# A nanobody against a DUF721 domain-containing protein

The target is a bacterial DUF721 domain-containing protein.

Target sequence: MTKPRTSTTRELFGIIGKFPNASKIQAQWNAYFKKEGIDAFMDRYKTSVENLPERLSEMFHFDRRMYLVGSDLQEAIIPLLDELDEMAQNKGKVNVILNRKGVFSGKYEVDLSAKKLLS

Starting nanobody, numbered sequentially along the chain: QVQLVESGGGLVQAGGSLRLSCAASRRTPNIARVAWFRQAPGKEREFVAKIWLILDFKTYGDSVKGRFTISRDKGKNTVYLQMDSLKPEDTAVYYCAAKELRRSGGGPRFKEYWGQGTQVTVSS

Predicted complex (target, then binder):
Amino acid sequence: MTKPRTSTTRELFGIIGKFPNASKIQAQWNAYFKKEGIDAFMDRYKTSVENLPERLSEMFHFDRRMYLVGSDLQEAIIPLLDELDEMAQNKGKVNVILNRKGVFSGKYEVDLSAKKLLS
Amino acid sequence: QVQLVESGGGLVQAGGSLRLSCAASRRTPNIARVAWFRQAPGKEREFVAKIWLILDFKTYGDSVKGRFTISRDKGKNTVYLQMDSLKPEDTAVYYCAAKELRRSGGGPRFKEYWGQGTQVTVSS
């Protein structure tokens, strides 16, 4: 174990649903956090259409900031959200969810890298 | 077009209970969620409770957690807010709001509806 973190608050991020390269995406995000000195963690949460409500409940209660949403869930999650950006509306799909104090905003982004989504 | 009508407000003594109702003007299977908000004079509107209707999943504002319960009557197209252990600080106009998921040629959109509000007054 390296030195302890000095921050009392860690930002939480999640990958839910099917991605061809989920482990690579997770590693790229966590490497970005480490490189930039951001006290944050990207994790993978096992998710099906049937347990989407549980995943969103956890997102609220644990204050998870963002989910990346895999192809199997991108339409099914829409009825559970509070807002959709214009691209998500046009495509009928959501691949990013932001949580702002329990307001779930669905977005469709072409680039899912941490650098693009967090800048 | 959906109209929301709140009812059940009134005057109650501290420690008492009220049940608010939010009824939609017609049965609408595409209402995704209903929420209660409140606004006291001179204050910002405050989130109270939310229910996702399809999932029967509920969240509450910190100030009401443990005292208020949101629920729905699946047969009556009505959402309720049971308010117990009322305090003078709960005095406000209570609004229900609903979000309908609409699917049109431009893709999915949320349309938001608000009721006119019902006054709740909690006396000491």

Every structure here, and every gain, loss or tie in binding, is computed rather than measured.

## CDR3 and the target's 78–84 stretch

Round 1 gives the binder glutamine in place of Leu101 and aspartate in place of Phe110. Predicted affinity falls sharply. In the starting design, Leu101 rests on the target's Ile78 and Pro79, and Phe110 lies along its loop from Leu81 to Leu84. The variant cannot be placed reliably, perhaps because polar groups are costly to bury there. The starting design remains the template, the best design so far.

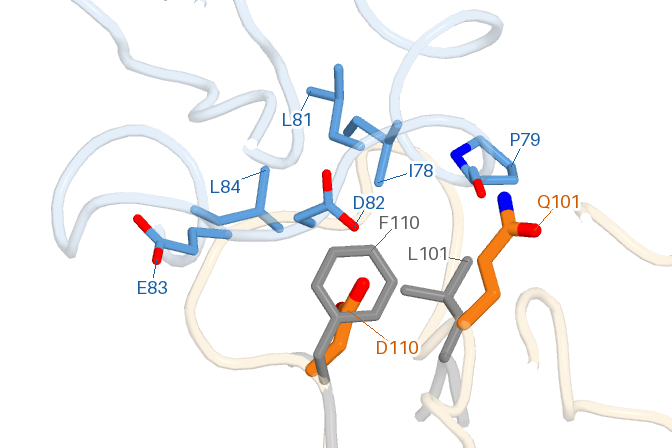
Gln101 and Asp110 overlaid on the starting pose beside target Ile78, Pro79 and Leu81 to Leu84, with old side chains gray, new ones orange and target residues blue. Only one of the repeated predictions is pictured each time, with dashes for its possible hydrogen bonds; the discussion ignores those that don't recur across predictions.

## CDR2 and the target's helices

Round 2 puts isoleucine in place of Phe57 and leucine in place of Lys58. In the model, this seems a stronger binder. Ile57 keeps the contact with target Ser57, and Leu58 grazes target Phe60, whereas lysine had no steady partner. The binder's Arg33 gains contacts with target Leu80 and Leu81, while its Trp52 leaves Leu80. These shifts offer no clear explanation. Both substitutions enter the template.

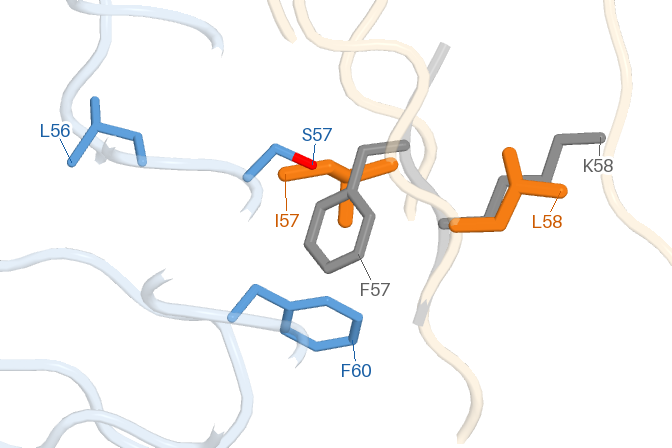
Ile57 and Leu58 near target Leu56, Ser57 and Phe60, with the old binder overlaid on the new pose.

Round 3 tries valine in place of Ile54 and tyrosine in place of Leu101. With these, engagement is predicted to be impaired. Position 54 stays peripheral, and Tyr101 still meets target Ile78 and Pro79. However, the binder's Arg33 stops packing against target Leu81, and its Arg109 loses a hydrogen bond to target Gln89, suggesting a disturbed fit.

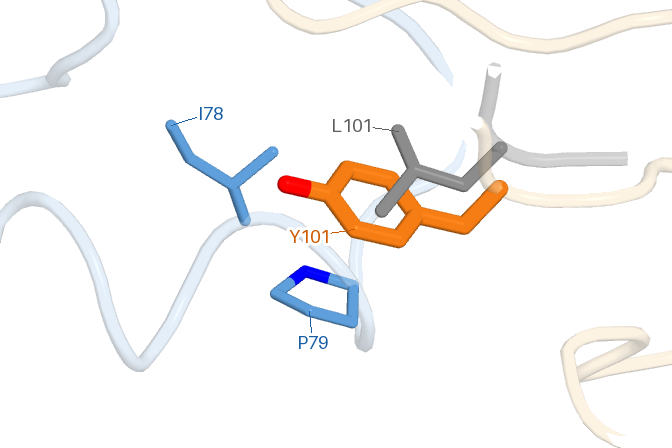
Tyrosine in place of Leu101, beside target Ile78 and Pro79.

## The CDR loops around target Leu80 and Gln89

Round 4 places serine in place of Trp52 and valine in place of Pro108. Carrying both, the binder is predicted to bind better than the template. Ser52 gives up tryptophan's contact with target Phe104, but the binder's Leu55 now reaches Phe104 and Leu56, and its Ile54 settles on Leu80. Val108 keeps target Ile78 and Gly92 and forms a backbone-to-backbone hydrogen bond with Gln89, plausibly using the amide hydrogen that proline lacks. Either change could be responsible, and both are carried forward.

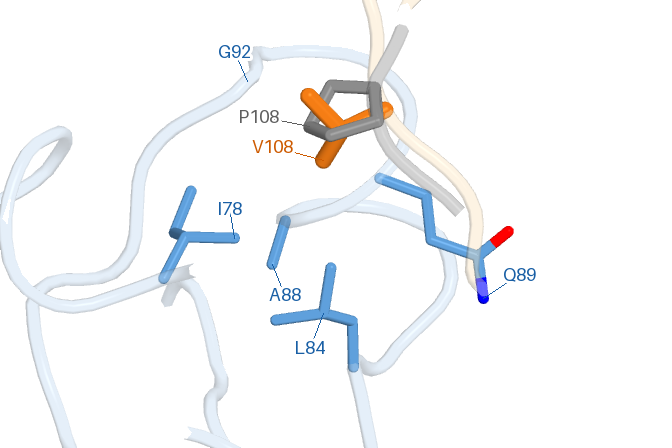
Valine in place of Pro108, among target Ile78, Leu84, Gln89 and Gly92.

Round 5 brings lysine in place of Arg33 and tryptophan in place of Leu55. Binding is expected to drop far below the template's. Lys33 lacks arginine's salt bridge to target Asp82 and its hydrogen bond to the Pro79 backbone. Trp55 retains target Pro53 and Leu80 but loses Leu56 and Phe104. Conserving charge and hydrophobicity is apparently not enough when the shapes change.

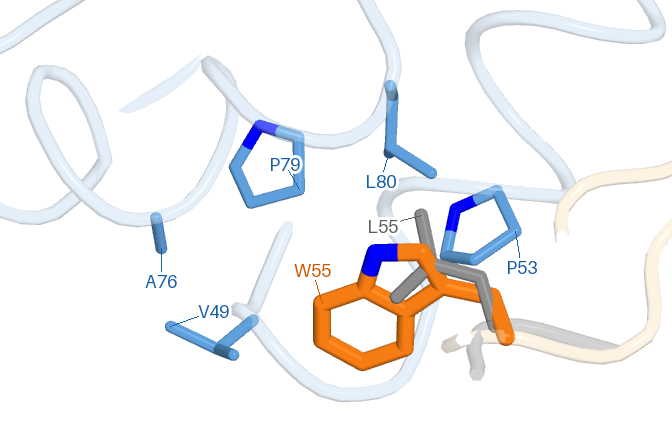
Tryptophan in place of Leu55 near target Pro53, Pro79 and Leu80, with the old binder overlaid on the new pose.

Round 6 tests tyrosine in place of Leu101 and glutamate in place of Val108. Computed affinity decreases greatly. Both positions lose target Ile78, and Glu108 only brushes Gln89, without the backbone hydrogen bond. A carboxylate probably suits this nonpolar spot poorly, although the tyrosine may share the blame.

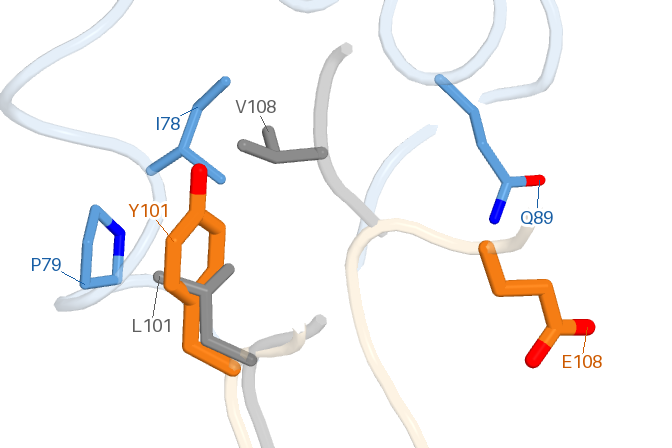
Tyr101 and Glu108 near target Ile78, Pro79 and Gln89, with the old binder overlaid on the new pose.

Round 7 puts glutamine in place of Ile54 and isoleucine in place of Leu55. The modelled variant seems about as good a binder as the template. Gln54 still lies against target Leu80, and Ile55 keeps all of leucine's partners, as a similar aliphatic side chain might. The binder's Arg33 loses its backbone hydrogen bonds and salt bridge at no evident net cost. The template is unchanged.

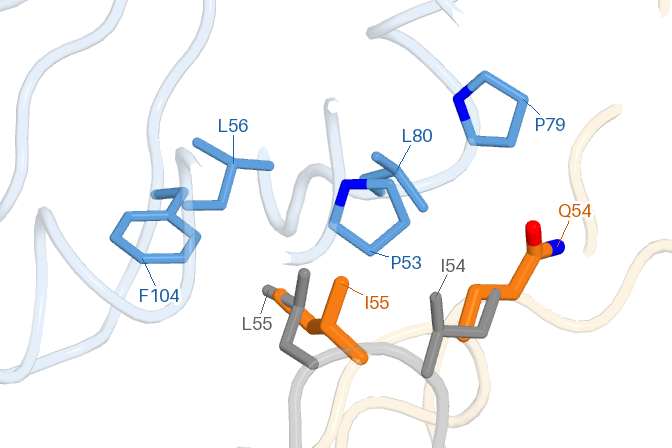
Gln54 and Ile55 with target Pro53, Leu56, Leu80 and Phe104.

## CDR3 and its neighbours along target residues 78–92

Round 8 introduces asparagine in place of Leu101 and methionine in place of Phe110. Predicted engagement is severely impaired. No dependable pose emerges, so the new contacts are unknown. Asparagine offers less nonpolar surface for target Ile78 and Pro79, and flexible methionine may be a poor stand-in for a flat ring against the adjoining loop.

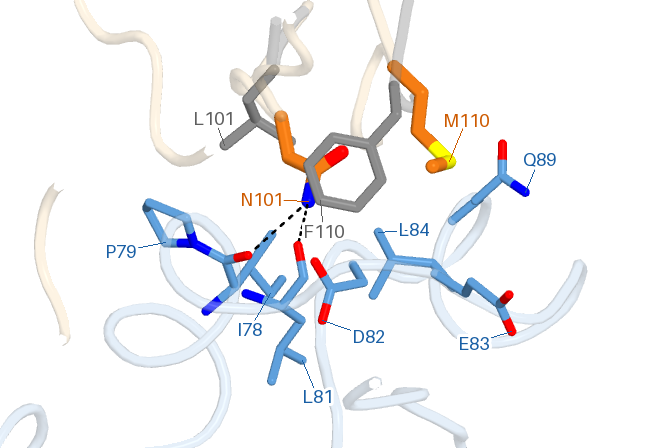
Asn101 and Met110 with target Ile78, Pro79 and Leu81 to Leu84.

Round 9 tries proline in place of Gly106 and tryptophan in place of Val108. Carrying these, the binder is predicted to bind worse than the template. Pro106, like glycine, only skims target Asn90 to Gly92. Trp108 keeps target Ile78 and the Gln89 backbone bond but loses Gly92, and neighbouring Arg109 loses its own bond to that backbone. Added bulk or stiffness may distort the loop.

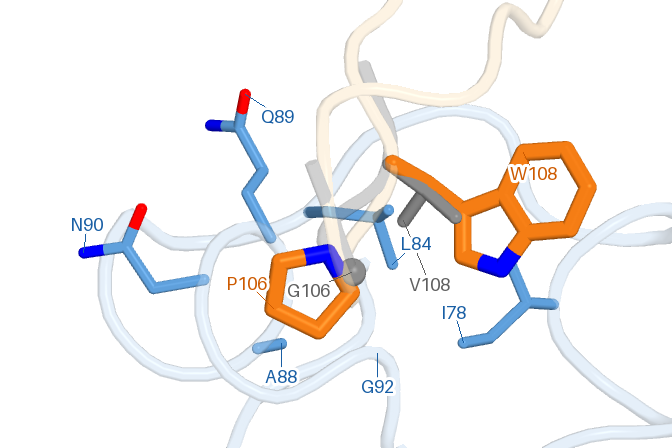
Pro106 and Trp108 beside target Ile78, Gln89, Asn90 and Gly92.

Round 10 has glutamate in place of Ile57 and serine in place of Phe110. Binding is expected to decrease steeply. In the template, Ile57 covers target Phe60 and Phe104, and Phe110 covers Leu81 to Leu84. The variant has no trustworthy pose, plausibly because two hydrophobic supports vanish together.

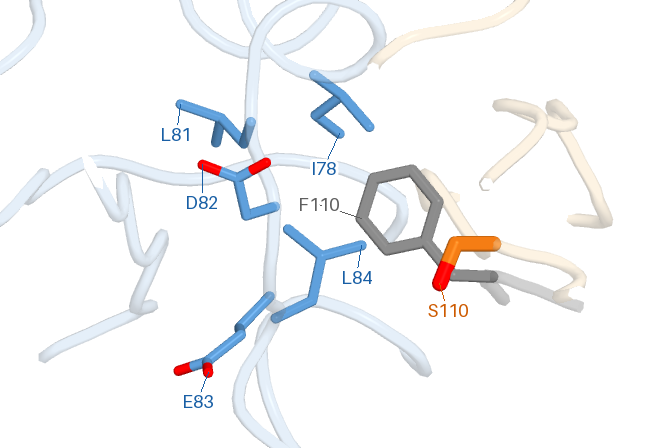
Serine in place of Phe110, overlaid on the template's pose beside target Ile78 and Leu81 to Leu84.

Round 11 uses isoleucine in place of Leu101 and aspartate in place of Arg109. Predicted affinity is much lower. Ile101 touches target Pro79 but not Ile78, perhaps because it branches closer to the backbone. The short, acidic Asp109 makes none of arginine's hydrogen bonds to target Gln89 and Asn90. The binder's Arg33 also loses its polar contacts.

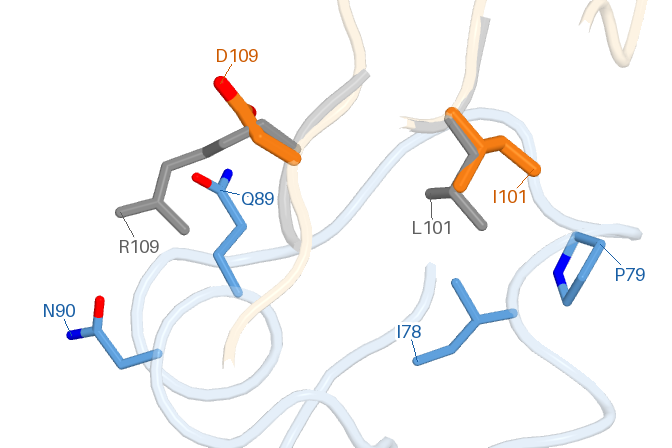
Ile101 and Asp109 with target Ile78, Pro79, Gln89 and Asn90.

## Target Asp82 and the surrounding nonpolar patches

Round 12 puts glutamate in place of Arg33 and leucine in place of Ile57. The modelled variant appears to be a far weaker binder. Its position on the target is too uncertain to read contacts from. Arg33 pairs with target Asp82 in the template, so repulsion between two acids is a reasonable guess.

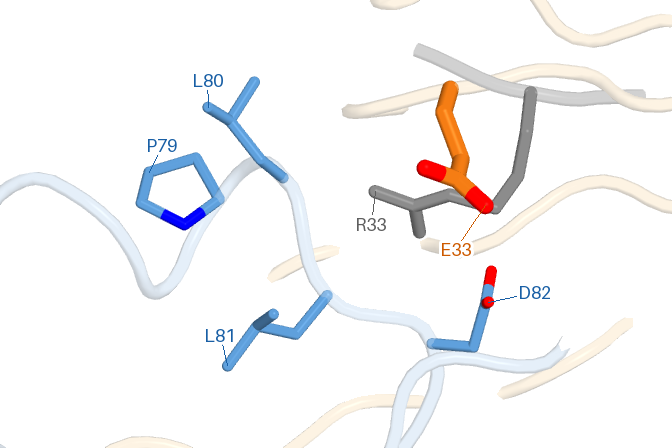
Glutamate in place of Arg33, beside target Pro79 to Asp82.

Round 13 tests threonine in place of Leu55 and tyrosine in place of Arg109. Engagement is predicted to be roughly preserved. Of leucine's target partners, Thr55 keeps only Pro53, and Tyr109 loses the hydrogen bonds to Gln89 and Asn90. The binder's Ile57 gains target Ser57, but the contacts do not explain why the losses cost so little. Neither substitution is kept.

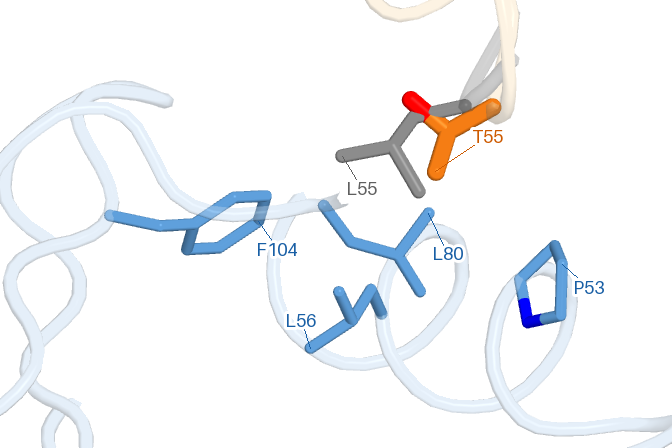
Threonine in place of Leu55, with target Pro53, Leu56, Leu80 and Phe104.

Round 14 combines leucine in place of Ile57 with glutamine in place of Leu101. With this pair, the binder is predicted to bind far worse than the template. Leu57 retains target Phe60 and Phe104, whereas Gln101 loses Ile78. That points tentatively to position 101, though the binder's Leu55 and Arg33 also lose contacts.

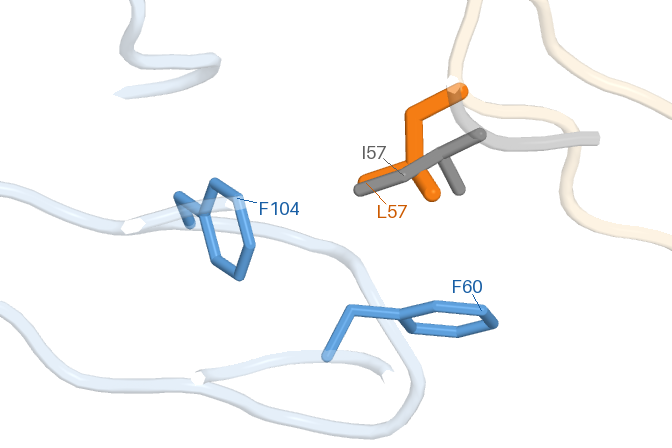
Leucine in place of Ile57, beside target Phe60 and Phe104.

Round 15 tries valine in place of Ile54 and isoleucine in place of Leu101. Binding is expected to decrease relative to the template. Val54 keeps target Leu80, but Ile101 again misses Ile78, and the binder's Arg33 loses its polar contacts. Binder Phe110 picks up Ile78, apparently without making up the difference.

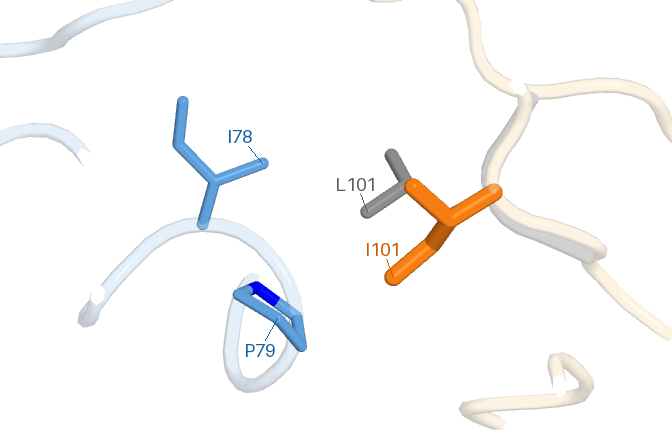
Isoleucine in place of Leu101, beside target Ile78 and Pro79.

Round 16 brings methionine in place of Ser52 and threonine in place of Leu55. Predicted affinity increases greatly. Where serine had no steady partner, Met52 lies against target Leu81 and Asp82, its long, flexible side chain perhaps filling a gap. Thr55 keeps target Pro53 and Leu80, the binder's Ile54 gains Pro79, and its Ile57 gains Ser57, while its Arg33 loses its polar contacts. Thr55 was part of a neutral pair in round 13, which hints at a role for methionine without isolating it. Both substitutions are kept.

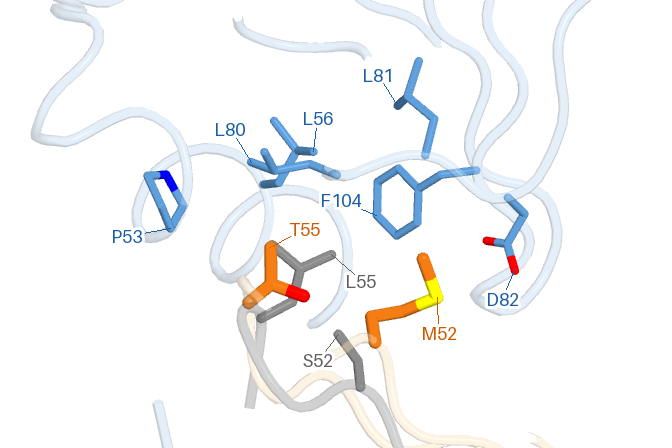
Met52 and Thr55 with target Pro53, Leu56, Leu80 to Asp82 and Phe104.

## The whole interface

The round 16 design is the best overall and is predicted to bind far better than the start. It carries Met52, Thr55, Ile57, Leu58 and Val108.

Final sequence: QVQLVESGGGLVQAGGSLRLSCAASRRTPNIARVAWFRQAPGKEREFVAKIMLITDILTYGDSVKGRFTISRDKGKNTVYLQMDSLKPEDTAVYYCAAKELRRSGGGVRFKEYWGQGTQVTVSS

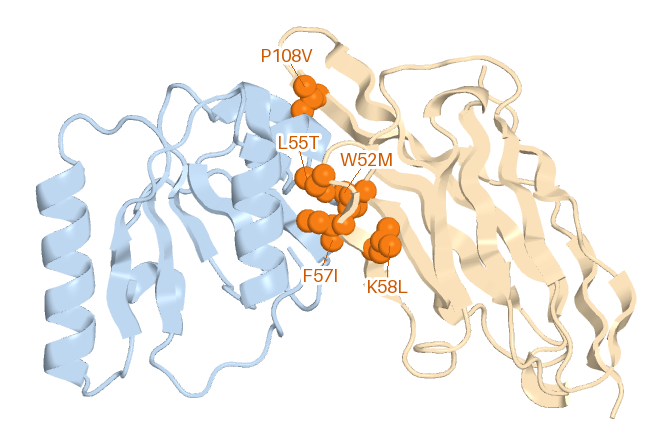
The final complex, with the target pale blue, the binder pale orange and side chains that differ from the start as orange spheres.

The predictions favor closely fitted nonpolar side chains along the target's 78–84 stretch: Leu101 on Ile78 and Pro79, Phe110 along Leu81 to Leu84, and Met52 on Leu81 and Asp82. They also favor a compact residue such as valine at binder position 108, able to touch target Ile78 and bond with the Gln89 backbone. Target Asp82 is met by a salt bridge from the binder's Lys50 and a hydrogen bond from its Lys99, though neither lysine is varied.

In CDR2, the favored design sets Ile54 and Thr55 against target Pro53 and Leu80, and Ile57 against Ser57, Phe60 and Phe104. Binder positions 54 and 55 can accept uncharged polar residues, and the hydrogen bonds of Arg33 and Arg109 appear dispensable in some settings.

Because substitutions come in pairs, the warnings are inferences. The predictions disfavor replacing the binder's Leu101, even conservatively, or its Phe110. They likewise disfavor tryptophan at 55 or 108, and acidic side chains at 33, 57, 108, 109 or 110.